# Side-chain changes in a nanobody against a bacterial SnoaL-like domain-containing protein

Target, a SnoaL-like domain-containing protein: MALKDTAQELQNLIFSGQLLEGFDKFYHPDVVMQENFEEPRQGKAYNREYEEKFLSSLEGFHGGKVTNLAVDEEKQVVFVESWMDVTIKDVGRVKMGQVAAQQWQDGQIIHERFYHA

Starting nanobody: QVQLQESGGGLVQAGGSLRLSCAASERTDDLPTMGWFRQGPGKEREFAAAISWSGGSTYYADSVKGRFTISRDNDKNTVYLQMNSLKPDDTAVYYCAAFTVDLFFLRRFFDAKAYWGQGTQVTVSS

Co-folded model of the target and the binder:
Amino acid sequence: MALKDTAQELQNLIFSGQLLEGFDKFYHPDVVMQENFEEPRQGKAYNREYEEKFLSSLEGFHGGKVTNLAVDEEKQVVFVESWMDVTIKDVGRVKMGQVAAQQWQDGQIIHERFYHA
Amino acid sequence: QVQLQESGGGLVQAGGSLRLSCAASERTDDLPTMGWFRQGPGKEREFAAAISWSGGSTYYADSVKGRFTISRDNDKNTVYLQMNSLKPDDTAVYYCAAFTVDLFFLRRFFDAKAYWGQGTQVTVSS
Repeated sequence: MALKDTAQELQNLIFSGQLLEGFDKFYHPDVVMQENFEEPRQGKAYNREYEEKFLSSLEGFHGGKVTNLAVDEEKQVVFVESWMDVTIKDVGRVKMGQVAAQQWQDGQIIHERFYHA
Repeated sequence: QVQLQESGGGLVQAGGSLRLSCAASERTDDLPTMGWFRQGPGKEREFAAAISWSGGSTYYADSVKGRFTISRDNDKNTVYLQMNSLKPDDTAVYYCAAFTVDLFFLRRFFDAKAYWGQGTQVTVSS
């Protein structure tokens, strides 16, 4: 299966309410994840806890979409542009956009950086 | 602990203008973002505008972009929201907020501690 199809399958899981299922399937045990240039989060177990915290903060989901997905097949890098319109506990409703830069290896993400404005 | 005090709300006709102010009791380096949320009748509180304290970058909800301008006065620890071309749909309680993280570092957003003002009513009559 081409990397683009695999990357799209992950995004379909995320935006269909199966984020943790996608995370468990496609993220490497040693994955490193980070926001912009902040201190990286090392390891799948730690990052799973982070994703669970994010999900538990959501009081509403009003929409979301992948607007662009680009792949460098040779380097196994995927860029995903997306937005979400959500209600966050104790904050309120926000619409947020991001670009996720993903390094893949053998069908699993080993590094992901989220770029924010 | 920082305290936020809004002022400048009121009643205005459609097409009119208002300027909101939010004075912070102190400025600290651990509050990089200040901004405005609003809650209209029967609606949940929603983002309107924000300004990054360190870089001065500004952010706007689509519904207010081009009509609202957020600015700051560092000497007074105050942010302002200039609201032009007001519409009845802008009727809301406007809340000033300060956050311990950059508001638009997505995915860190839920980890933020927020400080809220008491709110100021803006009513736009048709």

The target site combines a helical stretch (Y50 to S57), a largely hydrophobic strand surface (M84, V86, I88, V91, V94, M96) and a more polar region around E35, E38 and H116. The starting binder meets it mainly through CDR3 and the framework. Residues are numbered sequentially along each chain, without an antibody numbering scheme, and every change is to the binder. All structures and binding changes described here are computational predictions, not observations.

## 1. Position 109

F109→L, in CDR3, scores above the starting design and becomes the running best. The phenylalanine lies against target I88, V91 and M96, whereas leucine retains only M96. Nearby, binder L103 takes over from F105 against target N36, and F105 also leaves target E38. A smaller hydrophobic side chain may let the loop settle more comfortably, although the contacts do not explain the gain.

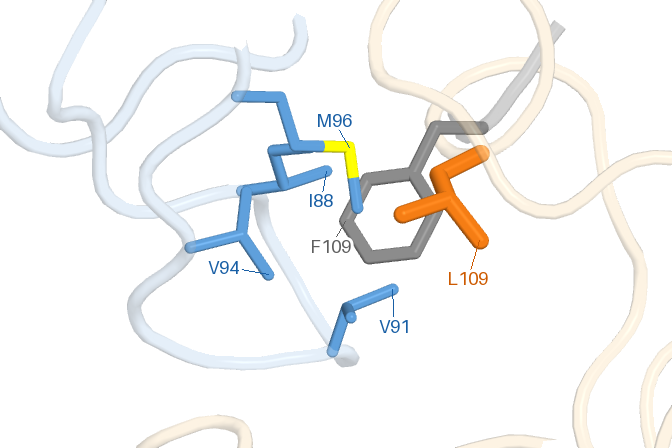
F109→L near target I88, V91, V94 and M96, with the old side chain in gray, the new one in orange and target residues in blue. The close-ups each come from a single predicted structure, whose polar contacts are dashed; the text follows the consensus of the predictions, so the two can differ.

## 2. Position 114

A114→I scores about level with the running best and is not kept. This CDR3 alanine has no persistent contact, while isoleucine reaches target V91. Binder F37 and W116 already cover that valine in the starting design, so further packing may add little.

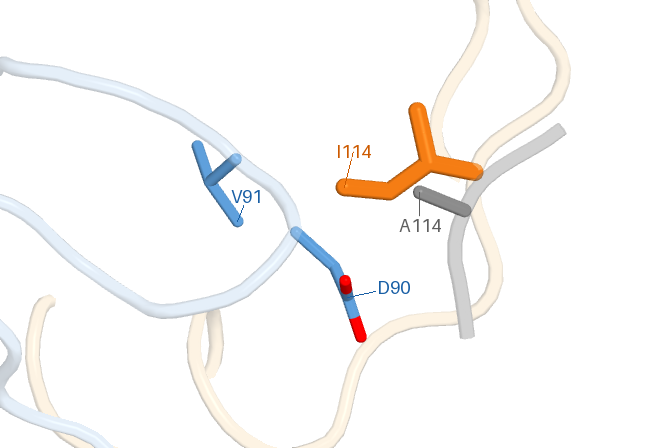
A114→I beside target D90 and V91.

## 3. Positions 104, 105 and 106

F104→P + F105→S + L106→P is superior by the score, and all three CDR3 changes are carried forward. P104 keeps the contact with target M96. Position 105 exchanges packing on target E35 and H116 for packing on M96 and a hydrogen bond to H116. P106 retains target V86 and V94, gives up M96 and adds F54 and M84, spanning helix and strands. Binder R107 also gains target H116.

The prolines may stiffen the loop in a shape that fits this hydrophobic surface, with serine supplying a small polar partner for the histidine. The variant cannot separate these contributions.

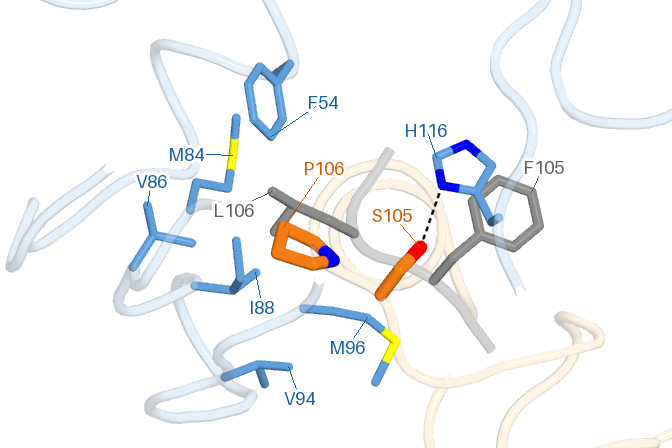
L106→P and F105→S among target F54, M84, V86, V94, M96 and H116.

## 4. Position 105

S105→L alone scores far below the running best, which stays in place. Leucine cannot make the hydrogen bond to target H116 and moves from M96 to V94. Binder L103 loses target H116 and P106 loses M84, while L109 picks up I88 and V91. The spread of these effects suggests that serine helps seat the whole proline-containing loop, in a way leucine cannot.

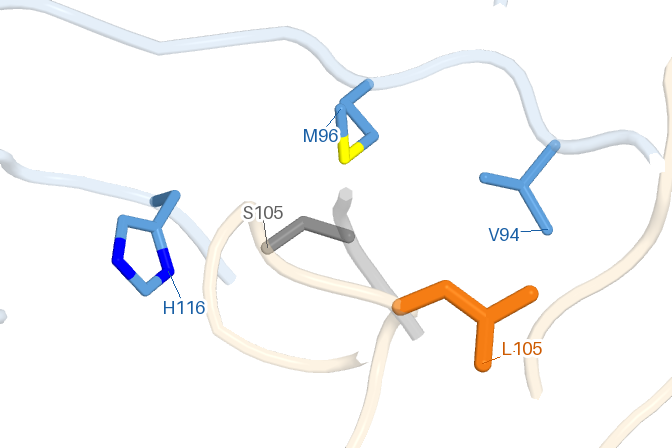
S105→L with target V94, M96 and H116.

## 5. Positions 105, 107 and 110

With S105→V + R107→S + F110→N, the design is far inferior by the score and is dropped. No reliable binding pose is predicted, so only the old contacts can be read. Besides the serine hydrogen bond, the changes remove the salt bridges from R107 to target E35 and E51, and the aromatic ring that F110 lays on target Y50, K53, F54, S57 and I88. Any of these losses could be responsible.

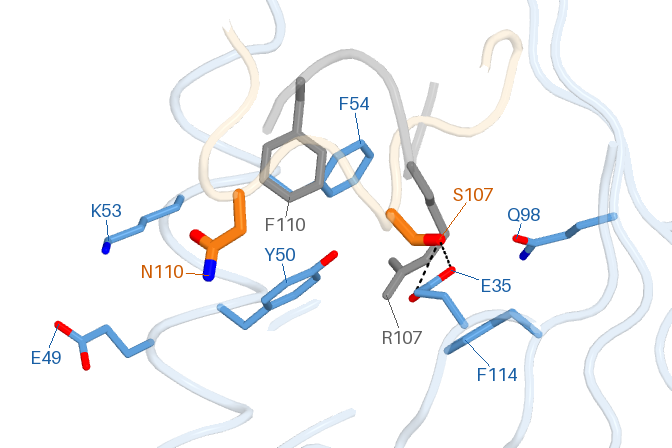
R107→S and F110→N near target E35, Y50, K53, F54 and F114.

## 6. Positions 104, 109 and 110

P104→N + L109→H + F110→L scores far below the running best and is discarded. Its placement on the target is again uncertain. More polar side chains replace the proline on target M96 and the leucine that, in the running best, rests on target V94. Leucine at 110 remains hydrophobic but lacks the broad ring that covers the helix. Weaker hydrophobic packing is a plausible shared cause.

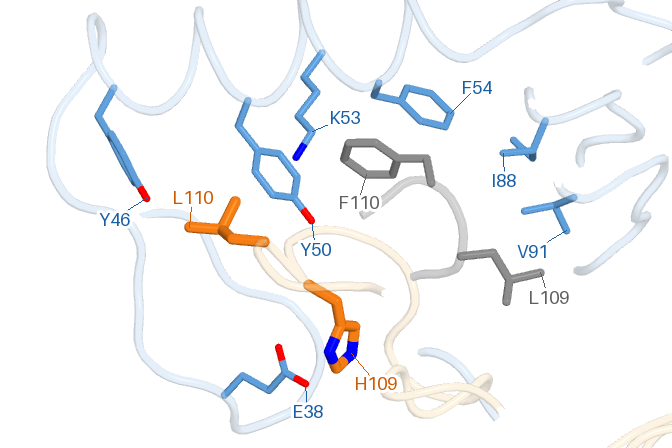
F110→L and L109→H, overlaid on the earlier design's pose, near target Y50, K53, F54, I88 and V91.

## 7. Positions 100, 106 and 111

T100→S + P106→L + D111→G is far inferior by the score, leaving the running best unchanged. Position 100 has no stable target contact in either form. Restoring leucine at 106 keeps target V94 and adds M96, but forfeits F54, M84 and V86. Glycine removes the salt bridge from D111 to target K53, and binder R107 loses its own to E35. Replacing proline and introducing glycine may together leave CDR3 too flexible.

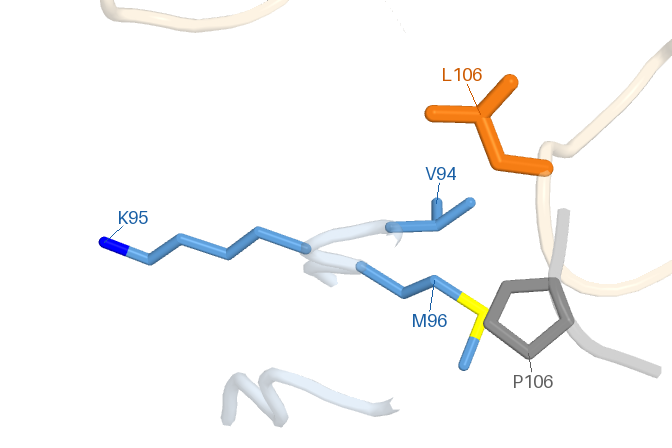
P106→L near target V94, K95 and M96, with the old binder overlaid on the new pose.

## 8. Positions 59, 102 and 106

The variant Y59→T + D102→S + P106→M scores below the running best and is set aside. In CDR2, tyrosine packs on target M96 and A117, but the shorter threonine only grazes A117. S102 removes a negative charge close to target E38, which should help in principle. Methionine at 106 holds target F54 and M84 and adds M96, but loses V86 and V94. The lost packing may outweigh any electrostatic relief.

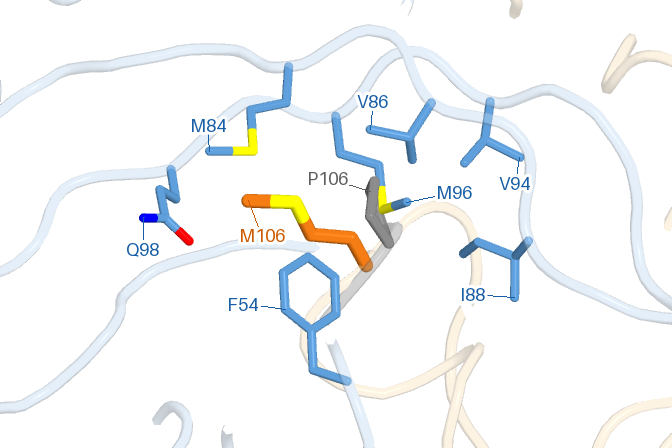
P106→M among target F54, M84, V86, V94 and M96.

## 9. Positions 103, 105 and 109

L103→F + S105→A + L109→W scores far below the running best and is not adopted. Position 103 moves from target H116 to V94, and position 109 from V94 to I88 and V91. Alanine, lacking the serine hydroxyl, merely brushes target H116 and A117. Although unchanged, binder P106 loses target M84, V86 and V94. The larger rings may displace the loop, but their effect cannot be distinguished from the loss of serine.

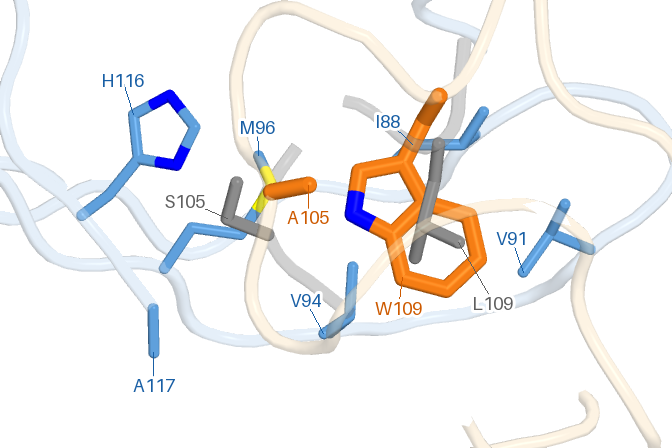
L109→W and S105→A with target I88, V91, V94 and H116.

## 10. Positions 104, 105 and 106

For P104→F + S105→R + P106→V, the result is far inferior by the score, and none of the changes is kept. F104 sits on target A117 instead of M96. R105 lies against target E35 and H116, with neither a salt bridge nor the former hydrogen bond. V106 touches target F54 and M96 but misses M84, V86 and V94. Binder L103 and R107 both leave target H116, consistent with a loop that has lost its fit.

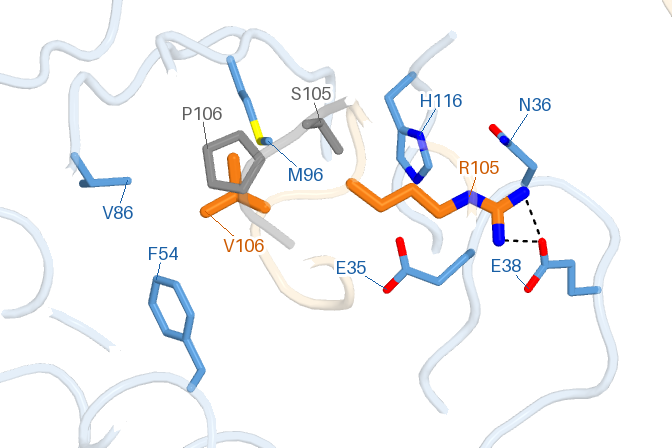
P106→V and S105→R near target E35, F54, V86, M96 and H116.

## 11. Positions 103, 108 and 111

L103→T + R108→E + D111→N scores above the running best and replaces it, with all three changes retained. Threonine preserves the contact with target H116 using a smaller, more polar side chain. E108 still packs on target E35, but loses H116 and turns a salt bridge with E38 into a like-charge pairing. N111 gives up the salt bridge to target K53 and only skims Y50. Binder L109 gains target I88.

These contacts do not account for the improvement, and no single change can be credited. They do suggest that both salt bridges are dispensable in this combination.

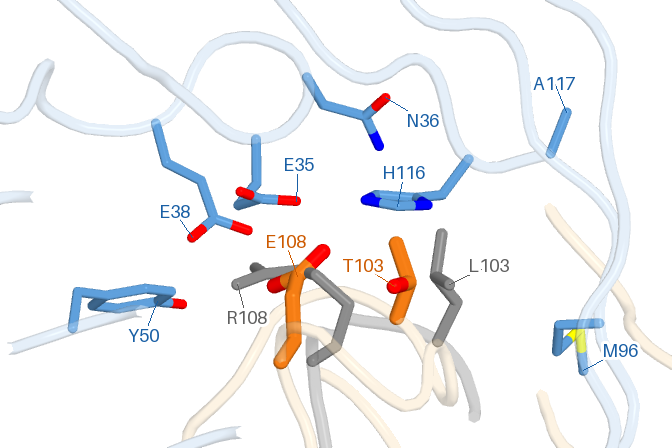
R108→E and L103→T near target E35, E38 and H116.

## 12. Positions 106, 109 and 110

P106→K + L109→V + F110→H is far inferior by the score to the new running best and is abandoned. The prediction yields no dependable pose. Lysine introduces a charge where proline nestles among target F54, M84, V86, I88, V94 and M96, which is probably costly. Valine also shortens the side chain on target I88, and histidine presents a smaller, more polar ring in place of the one on the helix.

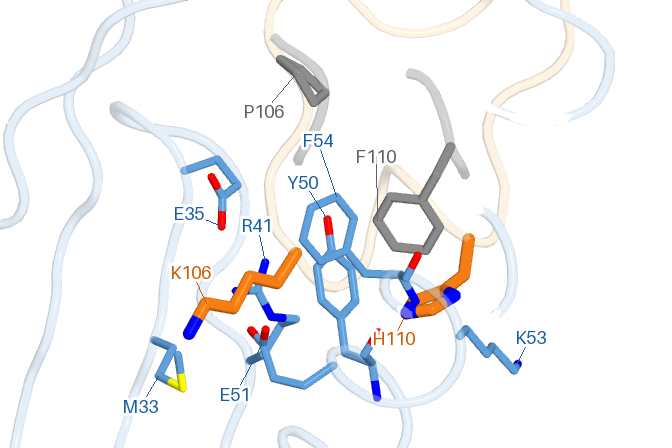
P106→K and F110→H, overlaid on the earlier design's pose, near target Y50, K53 and F54.

## 13. Positions 34, 105 and 113

M34→L + S105→I + K113→Y scores far below the running best and is not retained. Neither position 34 in CDR1 nor 113 in CDR3 makes a lasting contact before or after. Isoleucine touches target H116 but cannot hydrogen-bond to it. The binder shifts, and in the framework F37 leaves target V94 and D62 loses its salt bridge with K95. The earlier S105→L result makes position 105 the likeliest cause, though indirect effects of the other changes remain possible.

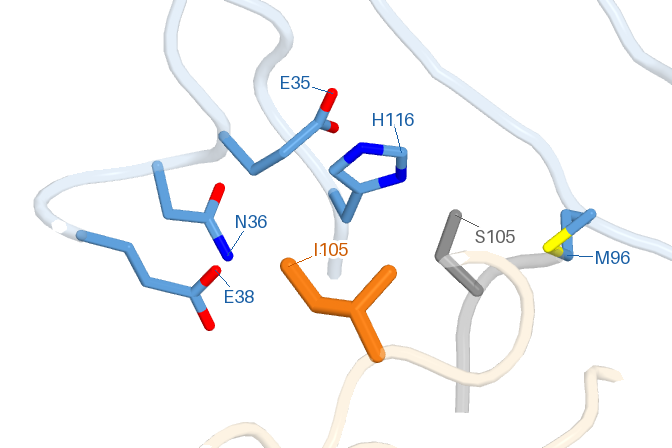
S105→I near target E35, N36, M96 and H116.

## 14. Position 59

Y59→L leaves the score about the same, and tyrosine is kept. Leucine packs on the same target residues, M96 and A117, suggesting that this CDR2 contact needs hydrophobic bulk more than aromaticity. Binder E44 regains a hydrogen bond to target H62, while the D62 salt bridge to target K95 and the S105 hydrogen bond to target H116 disappear. That last bond therefore seems unlikely to be the whole explanation for the serine preference.

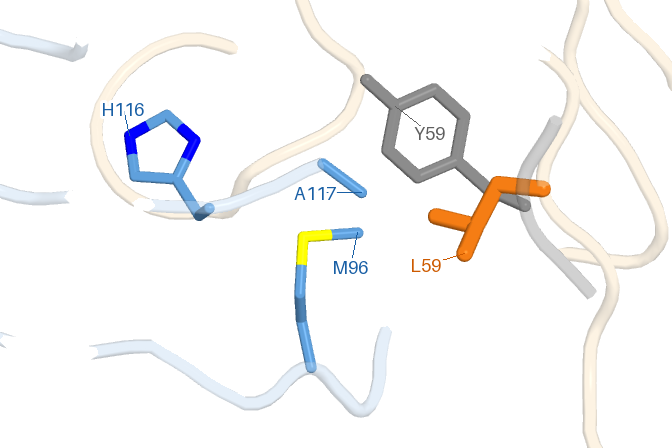
Y59→L against target M96, H116 and A117.

## 15. Positions 104, 105 and 110

P104→I + S105→D + F110→K proves far inferior by the score and is not carried forward. Isoleucine maintains the contact with target M96 but lacks proline's backbone constraint. Aspartate packs on target H116 without the hydrogen bond and brings a negative charge close to E35, as binder E108 now also does. Lysine still lies along target Y50, K53 and F54, but loses S57. Charge repulsion and the missing aromatic ring may both contribute.

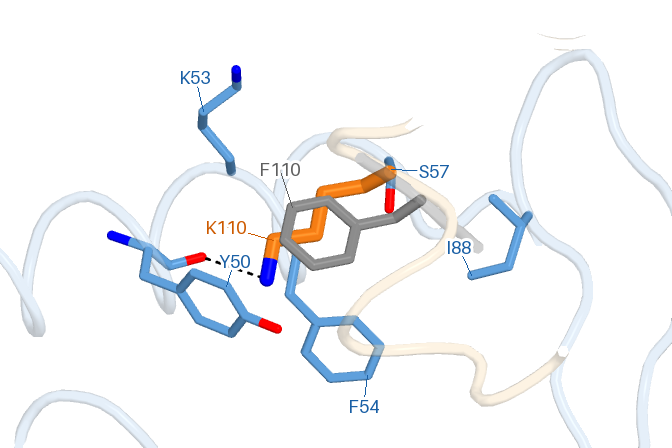
F110→K against target Y50, K53, F54 and S57.

## The resulting design and what the target favors

The best design overall is variant 11, with the sequence: QVQLQESGGGLVQAGGSLRLSCAASERTDDLPTMGWFRQGPGKEREFAAAISWSGGSTYYADSVKGRFTISRDNDKNTVYLQMNSLKPDDTAVYYCAAFTVDTPSPRELFNAKAYWGQGTQVTVSS

It carries L103→T + F104→P + F105→S + L106→P + R108→E + F109→L + D111→N, all in CDR3. It scores far above the starting design, and its interface is predicted with confidence.

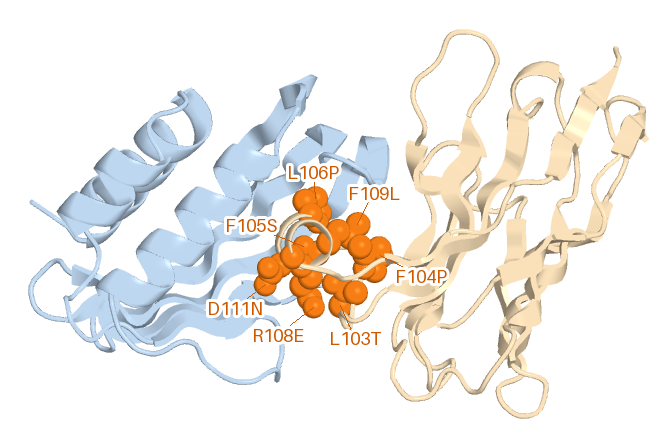
The final complex, with the target in pale blue, the binder in pale orange and side chains that differ from the start as orange spheres.

The predictions favor a compact Pro-Ser-Pro segment at binder positions 104 to 106. P104 rests on target M96, the small polar S105 faces H116, and P106 fills the hydrophobic patch between F54 and the strands. Next to it, the model favors leucine over phenylalanine at 109 and retains R107 against target E35 and E51, with aromatic F110 on the helix. The evidence for 107 and 110 comes only from combined changes.

Binder position 59 accepts tyrosine or leucine on target M96 and A117. Framework F37, E44, R45, F47, D62 and W116 engage the target from T87 to K95, partly through backbone hydrogen bonds, but are never varied.

The predictions argue against replacing S105, particularly with a bulky hydrophobic residue, and disfavor combinations that remove either proline or F110. Extra packing on target V91 from position 114 brings no predicted benefit, and salt bridges from 108 and 111 appear optional. Overall, the model favors a well-seated CDR3 over larger side chains or additional charge pairs.